# Fitting a minibinder to a response regulator from Saccharomonospora

A protein surface that mixes exposed hydrocarbon with charged groups poses a problem for any binder. Its nonpolar parts reward being covered, but its charges resist losing their water unless they are offered another partner. The site considered here is such a mixture, with a proline, leucines and a phenylalanine lying among an arginine and several acidic residues. It belongs to a Saccharomonospora response regulator with a CheY-like receiver domain and a winged-helix DNA-binding domain.

The target sequence is: MVATRVLALENDPGAALALRLTFERAGYEVVLSFDGQSGPRLAGEQRPDLVVVDCELLGADPRPLLDRIRDRADVPMLLLTSPHLAENGYEGADGWLARPFTGEELLAEVEALLHPAGSDRG

The starting binder, a minibinder of 87 residues, is: SEEEEEEAEFLRGLAPYVLYLNERGEDASREIREMYPSAAALRRLIEEFRRVRRRRPPPFSSFSDEQLDFVIAEAEKALAEVEAEEQ

Computed backbone of the complex, before any changes:
């Protein structure tokens, strides 16, 4: 069995630890980058099943970075946002999750993105 | 100061992260170098952790001396590697 791989772009070590604990305890493999500009390269090289991008790493506009990642990898992208950024940064990702959130909420959103059709009967 | 409080918050997250990397057998000094790519920044980081080690402010009261000494040692290893590359 090959573990599902998550590429996480995060520049704060406390947040990075929280992500790794949440994902690795759930059985995911995590590739972490503290430099968001390495994200597109890592997305192509590491072949993740999903990319998580912390918008606080991105500053004012995440769209150019998200576009570059999309150019390298055809996988779901989840944007971690704050209340102040959620209104403006959402459209460049497949999903988003605004802080504050729990590990359970993070995992639920990731599962929904990895398995977008639960049933043809909605 | 506000700058000292921001550094303390960042160090509060960094120490547990370094210890986690060690538990997994991963190279913590490499991760520290990516966060602090200059020798000057690493020297300041080391000095702050030495101060934390001595004074043991509340976020760090749950860490043992050995755990904090390990974090300092990994930062010192990172500094040595950066200084070798800057020659």
């Amino acid at each position: 069995m090959v573990a599902t791989r998550v590429l996480a772009l995060e520049n704060d070590p406390g947040a990075a630890l929280a992500l790794r604990l949440t994902f690795e305890r759930a059985g995911y493999e995590v590739v972490l980058s503290f430099d968001g500009q390495s994200g597109p390269r890592l997305a192509g090289e590491q072949r993740p099943d999903l990319v998580v991008v912390d918008c606080e790493l991105l500053g004012a506009d995440p769209r150019p970075l998200l576009d570059r990642i999309r150019d390298r990898a055809d996988v779901p992208m989840l944007l971690l946002t704050s209340p102040h950024l959620a209104e403006n940064g959402y459209e460049g990702a497949d999903g988003w999750l605004a802080r504050p959130f729990t590990g359970e909420e993070l995992l639920a959103e990731v599962e929904a993105l990895l398995h977008p059709a639960g049933s043809d009967r909605g | 100061s506000e700058e000292e409080e921001e550094e303390a918050e960042f160090l509060r997250g960094l120490a547990p992260y370094v210890l986690y990397l060690n538990e997994r057998g991963e190279d913590a000094s490499r991760e520290i170098r990516e966060m602090y790519p200059s020798a000057a920044a690493l020297r300041r980081l080391i000095e702050e952790f030495r101060r934390v080690r001595r004074r043991r402010p509340p976020p760090f009261s749950s860490f043992s001396d050995e755990q904090l000494d390990f974090v300092i040692a990994e930062a010192e290893k990172a500094l040595a590697e950066v200084e070798a590359e800057e020659q």

All structures and effects described here are computed, with each outcome drawn from a comparison of predicted interfaces rather than from measurement.

The binder's first helix lies along the target helix that carries Pro13, Leu17, Arg20, Leu21 and Glu24, while its second helix reaches the target's loop residue Phe34. Every substitution is made in the binder, and each mutant is compared with the template, meaning the best design up to that point.

## Pro16→Leu

Pro16, in the binder's first helix, only grazes target Leu17. Once Pro16→Leu is introduced, the design becomes a tighter binder in the prediction, and this mutant becomes the template.

The leucine makes the same marginal contact, and binder Tyr17 loses touch with target Ala16, so the contacts do not explain the gain. The benefit may be internal, since replacing proline restores a backbone NH that can stabilize the helix.

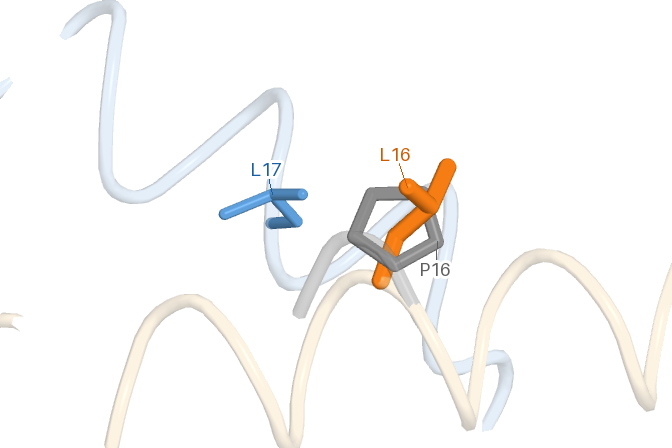
Pro16→Leu beside target Leu17, with the old side chain in gray, the new one in orange and the target in blue. Each close-up shows one of several predicted models, with close polar atoms joined by dashes; the text counts only contacts that most of the models share.

## Tyr20→Trp

One turn further along, binder Tyr20 rests against target Leu17, Arg20 and Leu21 and forms a hydrogen bond with target Glu24. The model suggests that Tyr20→Trp leaves affinity about where it was, so tyrosine stays.

Tryptophan covers the same residues without the hydrogen bond. Either its larger ring compensates for the loss, or this exposed bond contributes little.

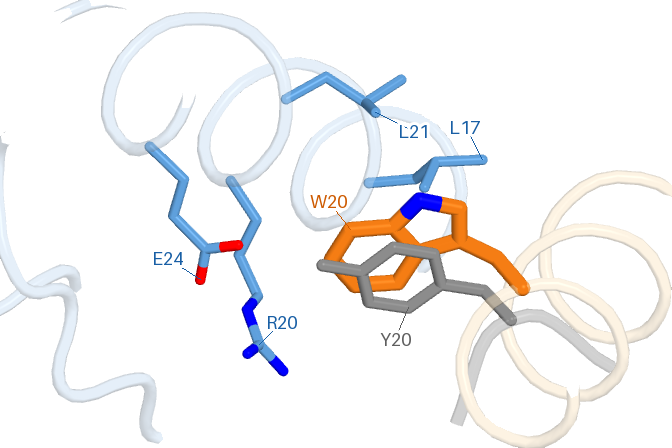
Tyr20→Trp with target Leu17, Arg20, Leu21 and Glu24.

## Gly13→Tyr

Binder Gly13, also in the first helix, makes glancing contact with target Pro13 and Gly14. Introduce Gly13→Tyr and what you get is a steep decline in predicted binding. The template keeps its glycine.

The mutant cannot be placed reliably on the target. A residue that reaches its partner without any side chain probably marks a close approach, with too little room for an aromatic ring.

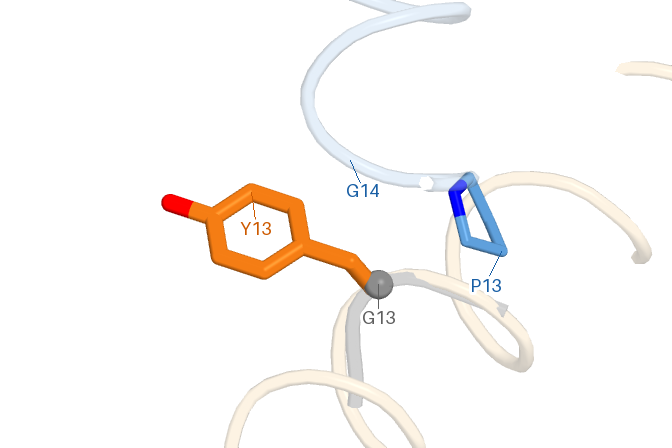
Gly13→Tyr near target Pro13 and Gly14, overlaid on the template's pose.

## Arg24→Leu

At the end of the first helix, binder Arg24 forms a salt bridge with target Glu24 but also lies near the like charge of target Arg20. With Arg24→Leu in place, the design is expected to be a much weaker binder, and arginine is retained.

No dependable arrangement of the complex emerges. Leucine removes the repulsion and the attraction together, and a short nonpolar side chain seems a poor match for this charged edge of the site.

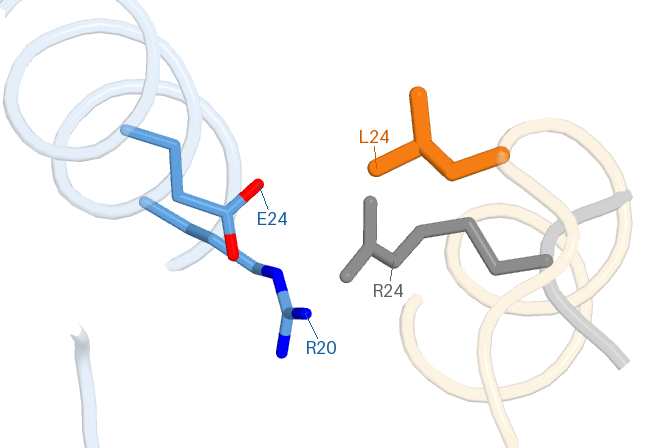
Arg24→Leu with target Arg20 and Glu24.

## Leu16→Tyr

Binder Leu16 sits at the margin of the interface, brushing target Leu17. The model suggests that Leu16→Tyr leaves affinity far lower than before, so leucine remains.

The binding mode becomes uncertain, and no contacts can be trusted to show why. Proline and leucine are both smaller and aliphatic, so the bulk or the hydroxyl of tyrosine may be hard to accommodate.

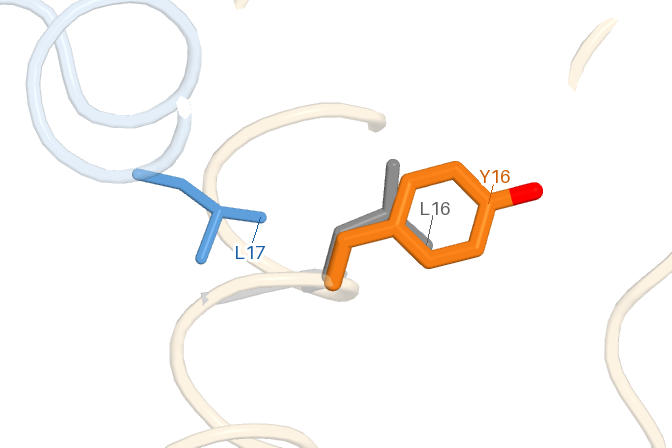
Leu16→Tyr beside target Leu17, overlaid on the template's pose.

## Glu31→Met

Glu31, in the binder's second helix, just reaches target Phe34. Introduce Glu31→Met and what you get is a large improvement in predicted binding. This mutant is the new template.

Methionine lies against the Phe34 ring, and its neighbors settle too: binder Tyr17 regains target Pro13 and Ala16, and binder Met35 regains target Pro13. A carboxylate is costly to desolvate beside a nonpolar ring, whereas a flexible thioether can mold itself to one. That exchange probably seats the whole hydrophobic cluster more snugly.

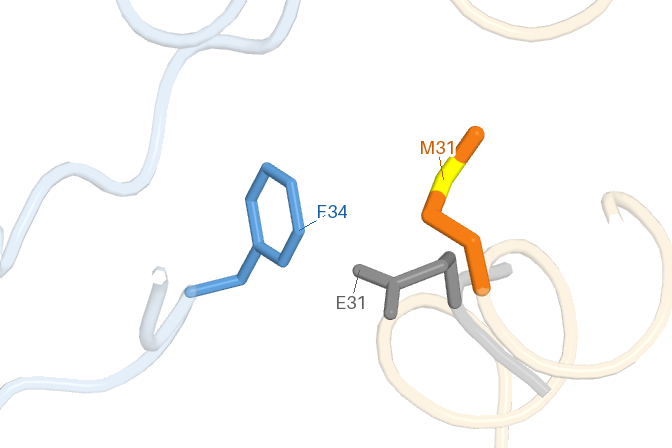
Glu31→Met with target Phe34.

## Phe10→Trp, Leu16→Arg and Glu26→Pro

In the binder's first helix, Phe10 covers target Pro13 and Leu16 skirts target Leu17. In the following loop, binder Glu26 forms a salt bridge with target Arg20. Once all three substitutions are introduced, the design becomes a far weaker binder in the model, and none is kept.

The mutant has no well-defined position on the target. A larger ring, a new charge near a leucine, and a proline that removes a salt bridge are all plausible causes, and they cannot be separated here.

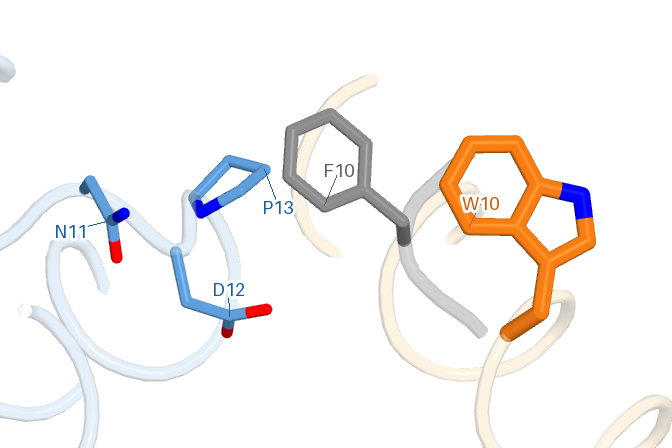
Phe10→Trp near target Asn11, Asp12 and Pro13, overlaid on the template's pose.

## Leu16→Glu and Tyr20→His

Binder Leu16 and Tyr20 both meet target Leu17, and the tyrosine extends to target Arg20, Leu21 and Glu24. The model suggests that this pair of substitutions leaves affinity much lower than before. The template is unchanged.

The predicted docking is unreliable. Both substitutions add polarity beside exposed target leucines, which may weaken the hydrophobic contact, although either could be responsible.

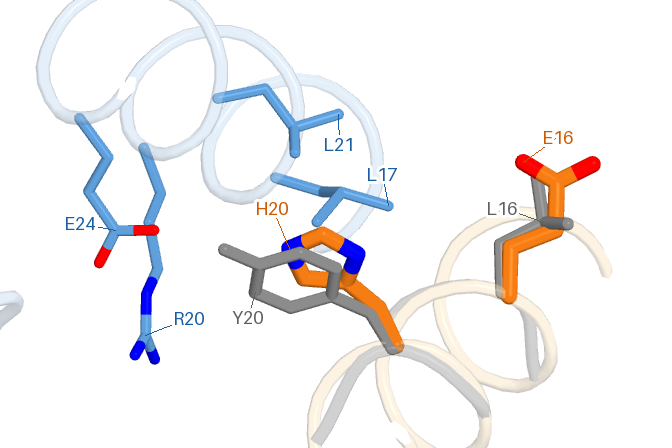
Leu16→Glu and Tyr20→His with target Leu17, Arg20, Leu21 and Glu24, overlaid on the template's pose.

## Phe10→Arg, Met35→Leu and Ala41→Lys

Binder Phe10 leans on target Pro13, and Met35 in the second helix spans target Pro13 and Phe34. Ala41, in the third helix, has no lasting contact with the target. Introduce these substitutions and what you get is a computed improvement in binding, so all three enter the template.

Binder Arg10 still lies against target Pro13 and adds a hydrogen bond to the backbone of target Asn11. Binder Leu35 keeps the methionine's contacts and also reaches Asn11, while Lys41 stays clear of the target. Both new contacts could help, but no single substitution can be credited.

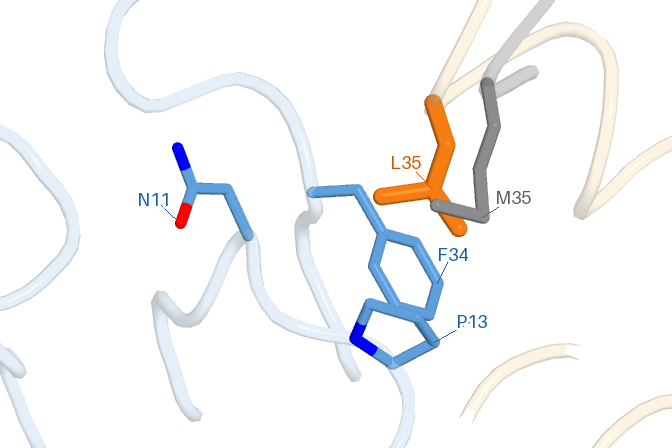
Met35→Leu with target Asn11, Pro13 and Phe34.

## Glu5→Ala, Arg30→Glu and Glu34→Gln

Binder Glu5, in the first helix, and Arg30, in the second, make no persistent target contact. Binder Glu34, also in the second helix, rests on target Phe34. Once these substitutions are introduced, the design is predicted to be neither a tighter nor a weaker binder, and they are not carried forward.

Binder Gln34 touches target Phe34 and Asp35 and hydrogen-bonds to their backbone, and binder Arg10 gains a salt bridge with target Asp12. Ala5 and Glu30 remain out of contact. Added polar bonds need not bring a net gain, perhaps because they replace bonds to water.

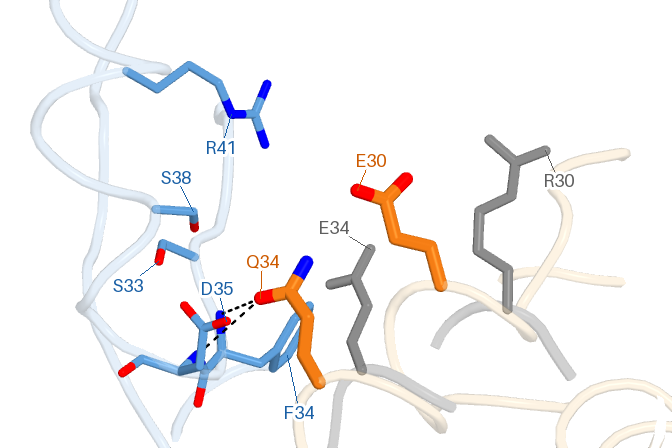
Glu34→Gln and Arg30→Glu with target Ser33, Phe34, Asp35, Ser38 and Arg41.

## Leu14→Ala, Tyr17→Pro and Tyr20→Leu

These residues line the binding face of the binder's first helix. Leu14 meets target Pro13, Tyr17 stretches from that proline across to target Phe34, and Tyr20 covers target Leu17, Arg20 and Leu21. The model suggests that the three substitutions leave affinity far lower than before, and they are discarded.

No convincing complex is predicted. Each side chain shrinks, and proline can also distort the middle of the helix, so lost surface and a disturbed backbone may both contribute.

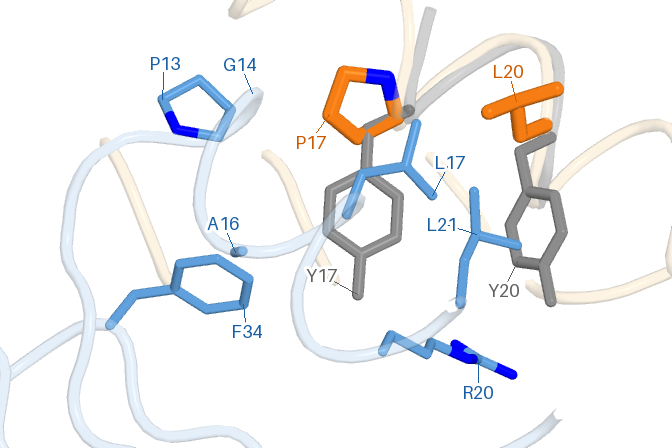
Tyr17→Pro and Tyr20→Leu near target Pro13, Leu17, Arg20, Leu21 and Phe34, overlaid on the template's pose.

## Glu6→Arg and Leu21→Met

In the binder's first helix, Glu6 has no regular contact with the target and Leu21 lightly touches target Arg20. Introduce both substitutions and what you get is an improvement in modelled binding. The mutant becomes the template.

Binder Arg6 stays away from the target, Met21 only grazes target Arg20, and binder Tyr17 loses target Pro13. The contacts offer no explanation. Longer-range electrostatics or better packing within the binder might be involved.

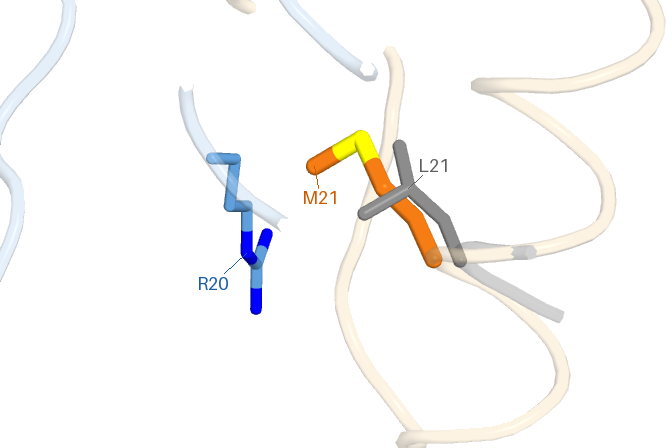
Leu21→Met beside target Arg20.

## Arg10→Gly

Binder Arg10 lies against target Pro13 and hydrogen-bonds to the backbone of target Asn11. Once Arg10→Gly is introduced, the design is expected to be a much weaker binder, so arginine stays.

The binder adopts a different pose, in which Gly10 merely brushes target Asp12, Gly14 and Ala15. Removing the side chain probably removes an anchor, and glycine may also loosen the helix.

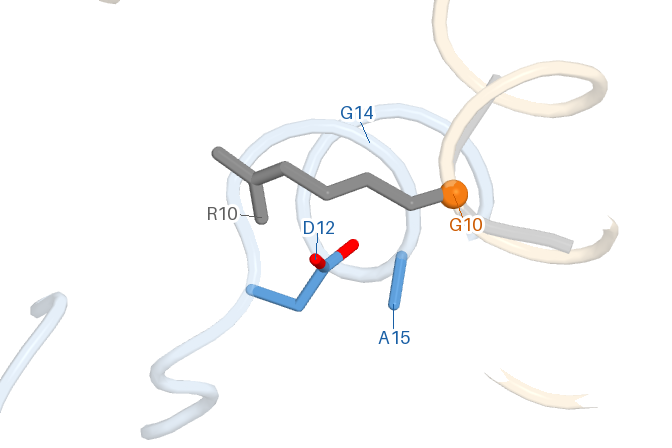
Arg10→Gly near target Asp12, Gly14 and Ala15, with the template overlaid on the mutant's pose.

## Arg10→Leu

The same arginine, with its contacts to target Asn11 and Pro13, is now exchanged for a branched nonpolar residue. The model suggests that Arg10→Leu leaves affinity far lower than before, and the template again stands.

Binder Leu10 makes only faint contact with target Asp12 and Pro13. The hydrogen bond is gone, but phenylalanine served here without one. What arginine and phenylalanine share is reach and a flat end group, which may be needed to cover the proline.

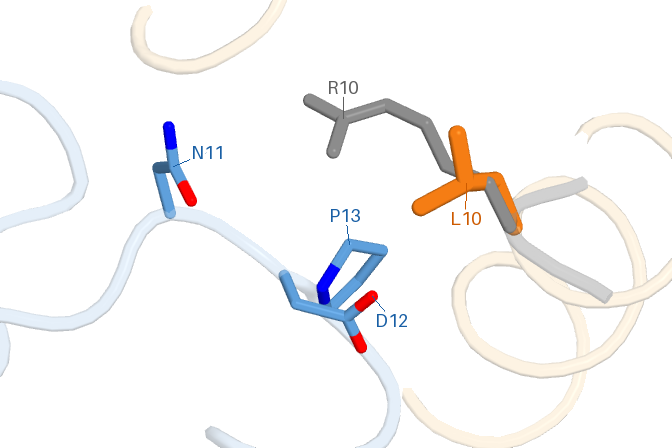
Arg10→Leu with target Asn11, Asp12 and Pro13.

## Tyr17→Leu

Binder Tyr17 occupies the center of the interface, against target Ala16, Leu17, Arg20, Leu32 and Phe34. Introduce Tyr17→Leu and what you get is no appreciable shift in predicted binding. Tyrosine is retained.

The leucine contacts target Pro13, Leu17 and Phe34, and binder Arg10 gains a salt bridge with target Asp12. Despite its broad footprint, the aromatic ring appears dispensable if another nonpolar side chain fills the center.

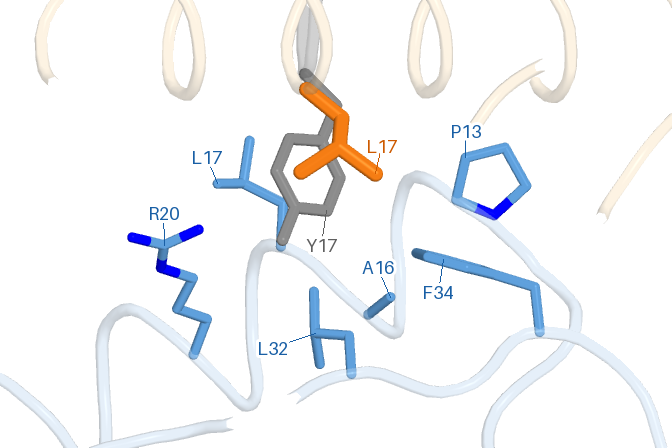
Tyr17→Leu with target Pro13, Ala16, Leu17, Arg20, Leu32 and Phe34.

## Leu35→Glu

Binder Leu35 nestles among target Asn11, Pro13 and Phe34. With Leu35→Glu in place, the design becomes a far weaker binder in the prediction, so leucine is kept.

The glutamate touches target Phe34 and hydrogen-bonds to its backbone, but gives up Asn11 and Pro13. Binder Glu34 loses its hold on Phe34, and binder Arg24 regains a salt bridge with target Glu24 without rescuing the mutant. As at binder position 31, a carboxylate seems ill suited to a place that accepts nonpolar side chains.

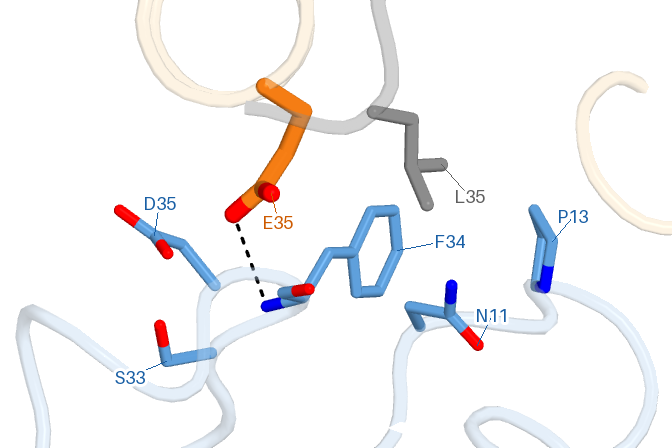
Leu35→Glu with target Asn11, Pro13, Ser33, Phe34 and Asp35.

## The resulting design

The best design carries Glu6→Arg, Phe10→Arg, Pro16→Leu, Leu21→Met, Glu31→Met, Met35→Leu and Ala41→Lys. It is predicted to bind far better than the starting design, and its interface is modelled with confidence.

Its sequence is: SEEEEREAERLRGLALYVLYMNERGEDASRMIRELYPSAAKLRRLIEEFRRVRRRRPPPFSSFSDEQLDFVIAEAEKALAEVEAEEQ

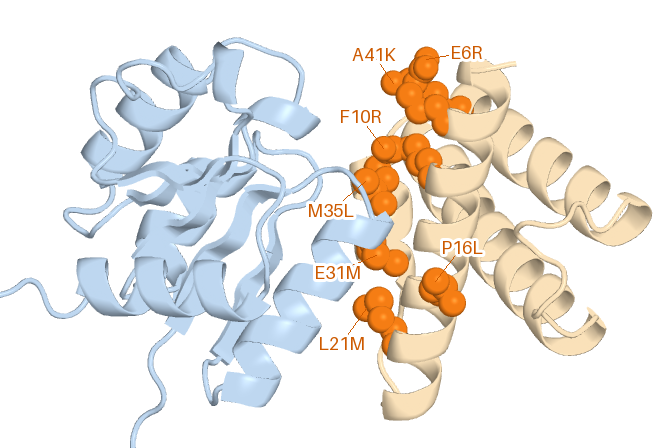
The whole complex, with the target in pale blue, the binder in pale orange and the side chains that differ from the start as orange spheres.

## What this target wants from a binder

The predictions favor a nonpolar cluster over target Pro13 and Phe34, built from binder positions 14, 17, 31 and 35. Leucine serves at 14, tyrosine or leucine at 17, methionine at 31, and leucine or methionine at 35. Glutamate is disfavored at both 31 and 35, although it is tolerated at neighboring position 34.

Along the binder's first helix, the predictions favor a large side chain at position 10, such as arginine, that can reach across target Pro13. Glycine and leucine are poor replacements. Position 13 appears to need a small residue, position 16 prefers leucine to proline or tyrosine, and position 20 accepts tyrosine or tryptophan over target Leu17 and Leu21.

At the charged edge, binder Arg24 is favored over leucine, although its salt bridge is absent from the final model. Binder Glu26 pairs with target Arg20, but is never tested alone. Overall, the predictions favor keeping the center nonpolar and closely fitted, and they give little reward to extra polar bonds, especially when these come at the expense of that fit.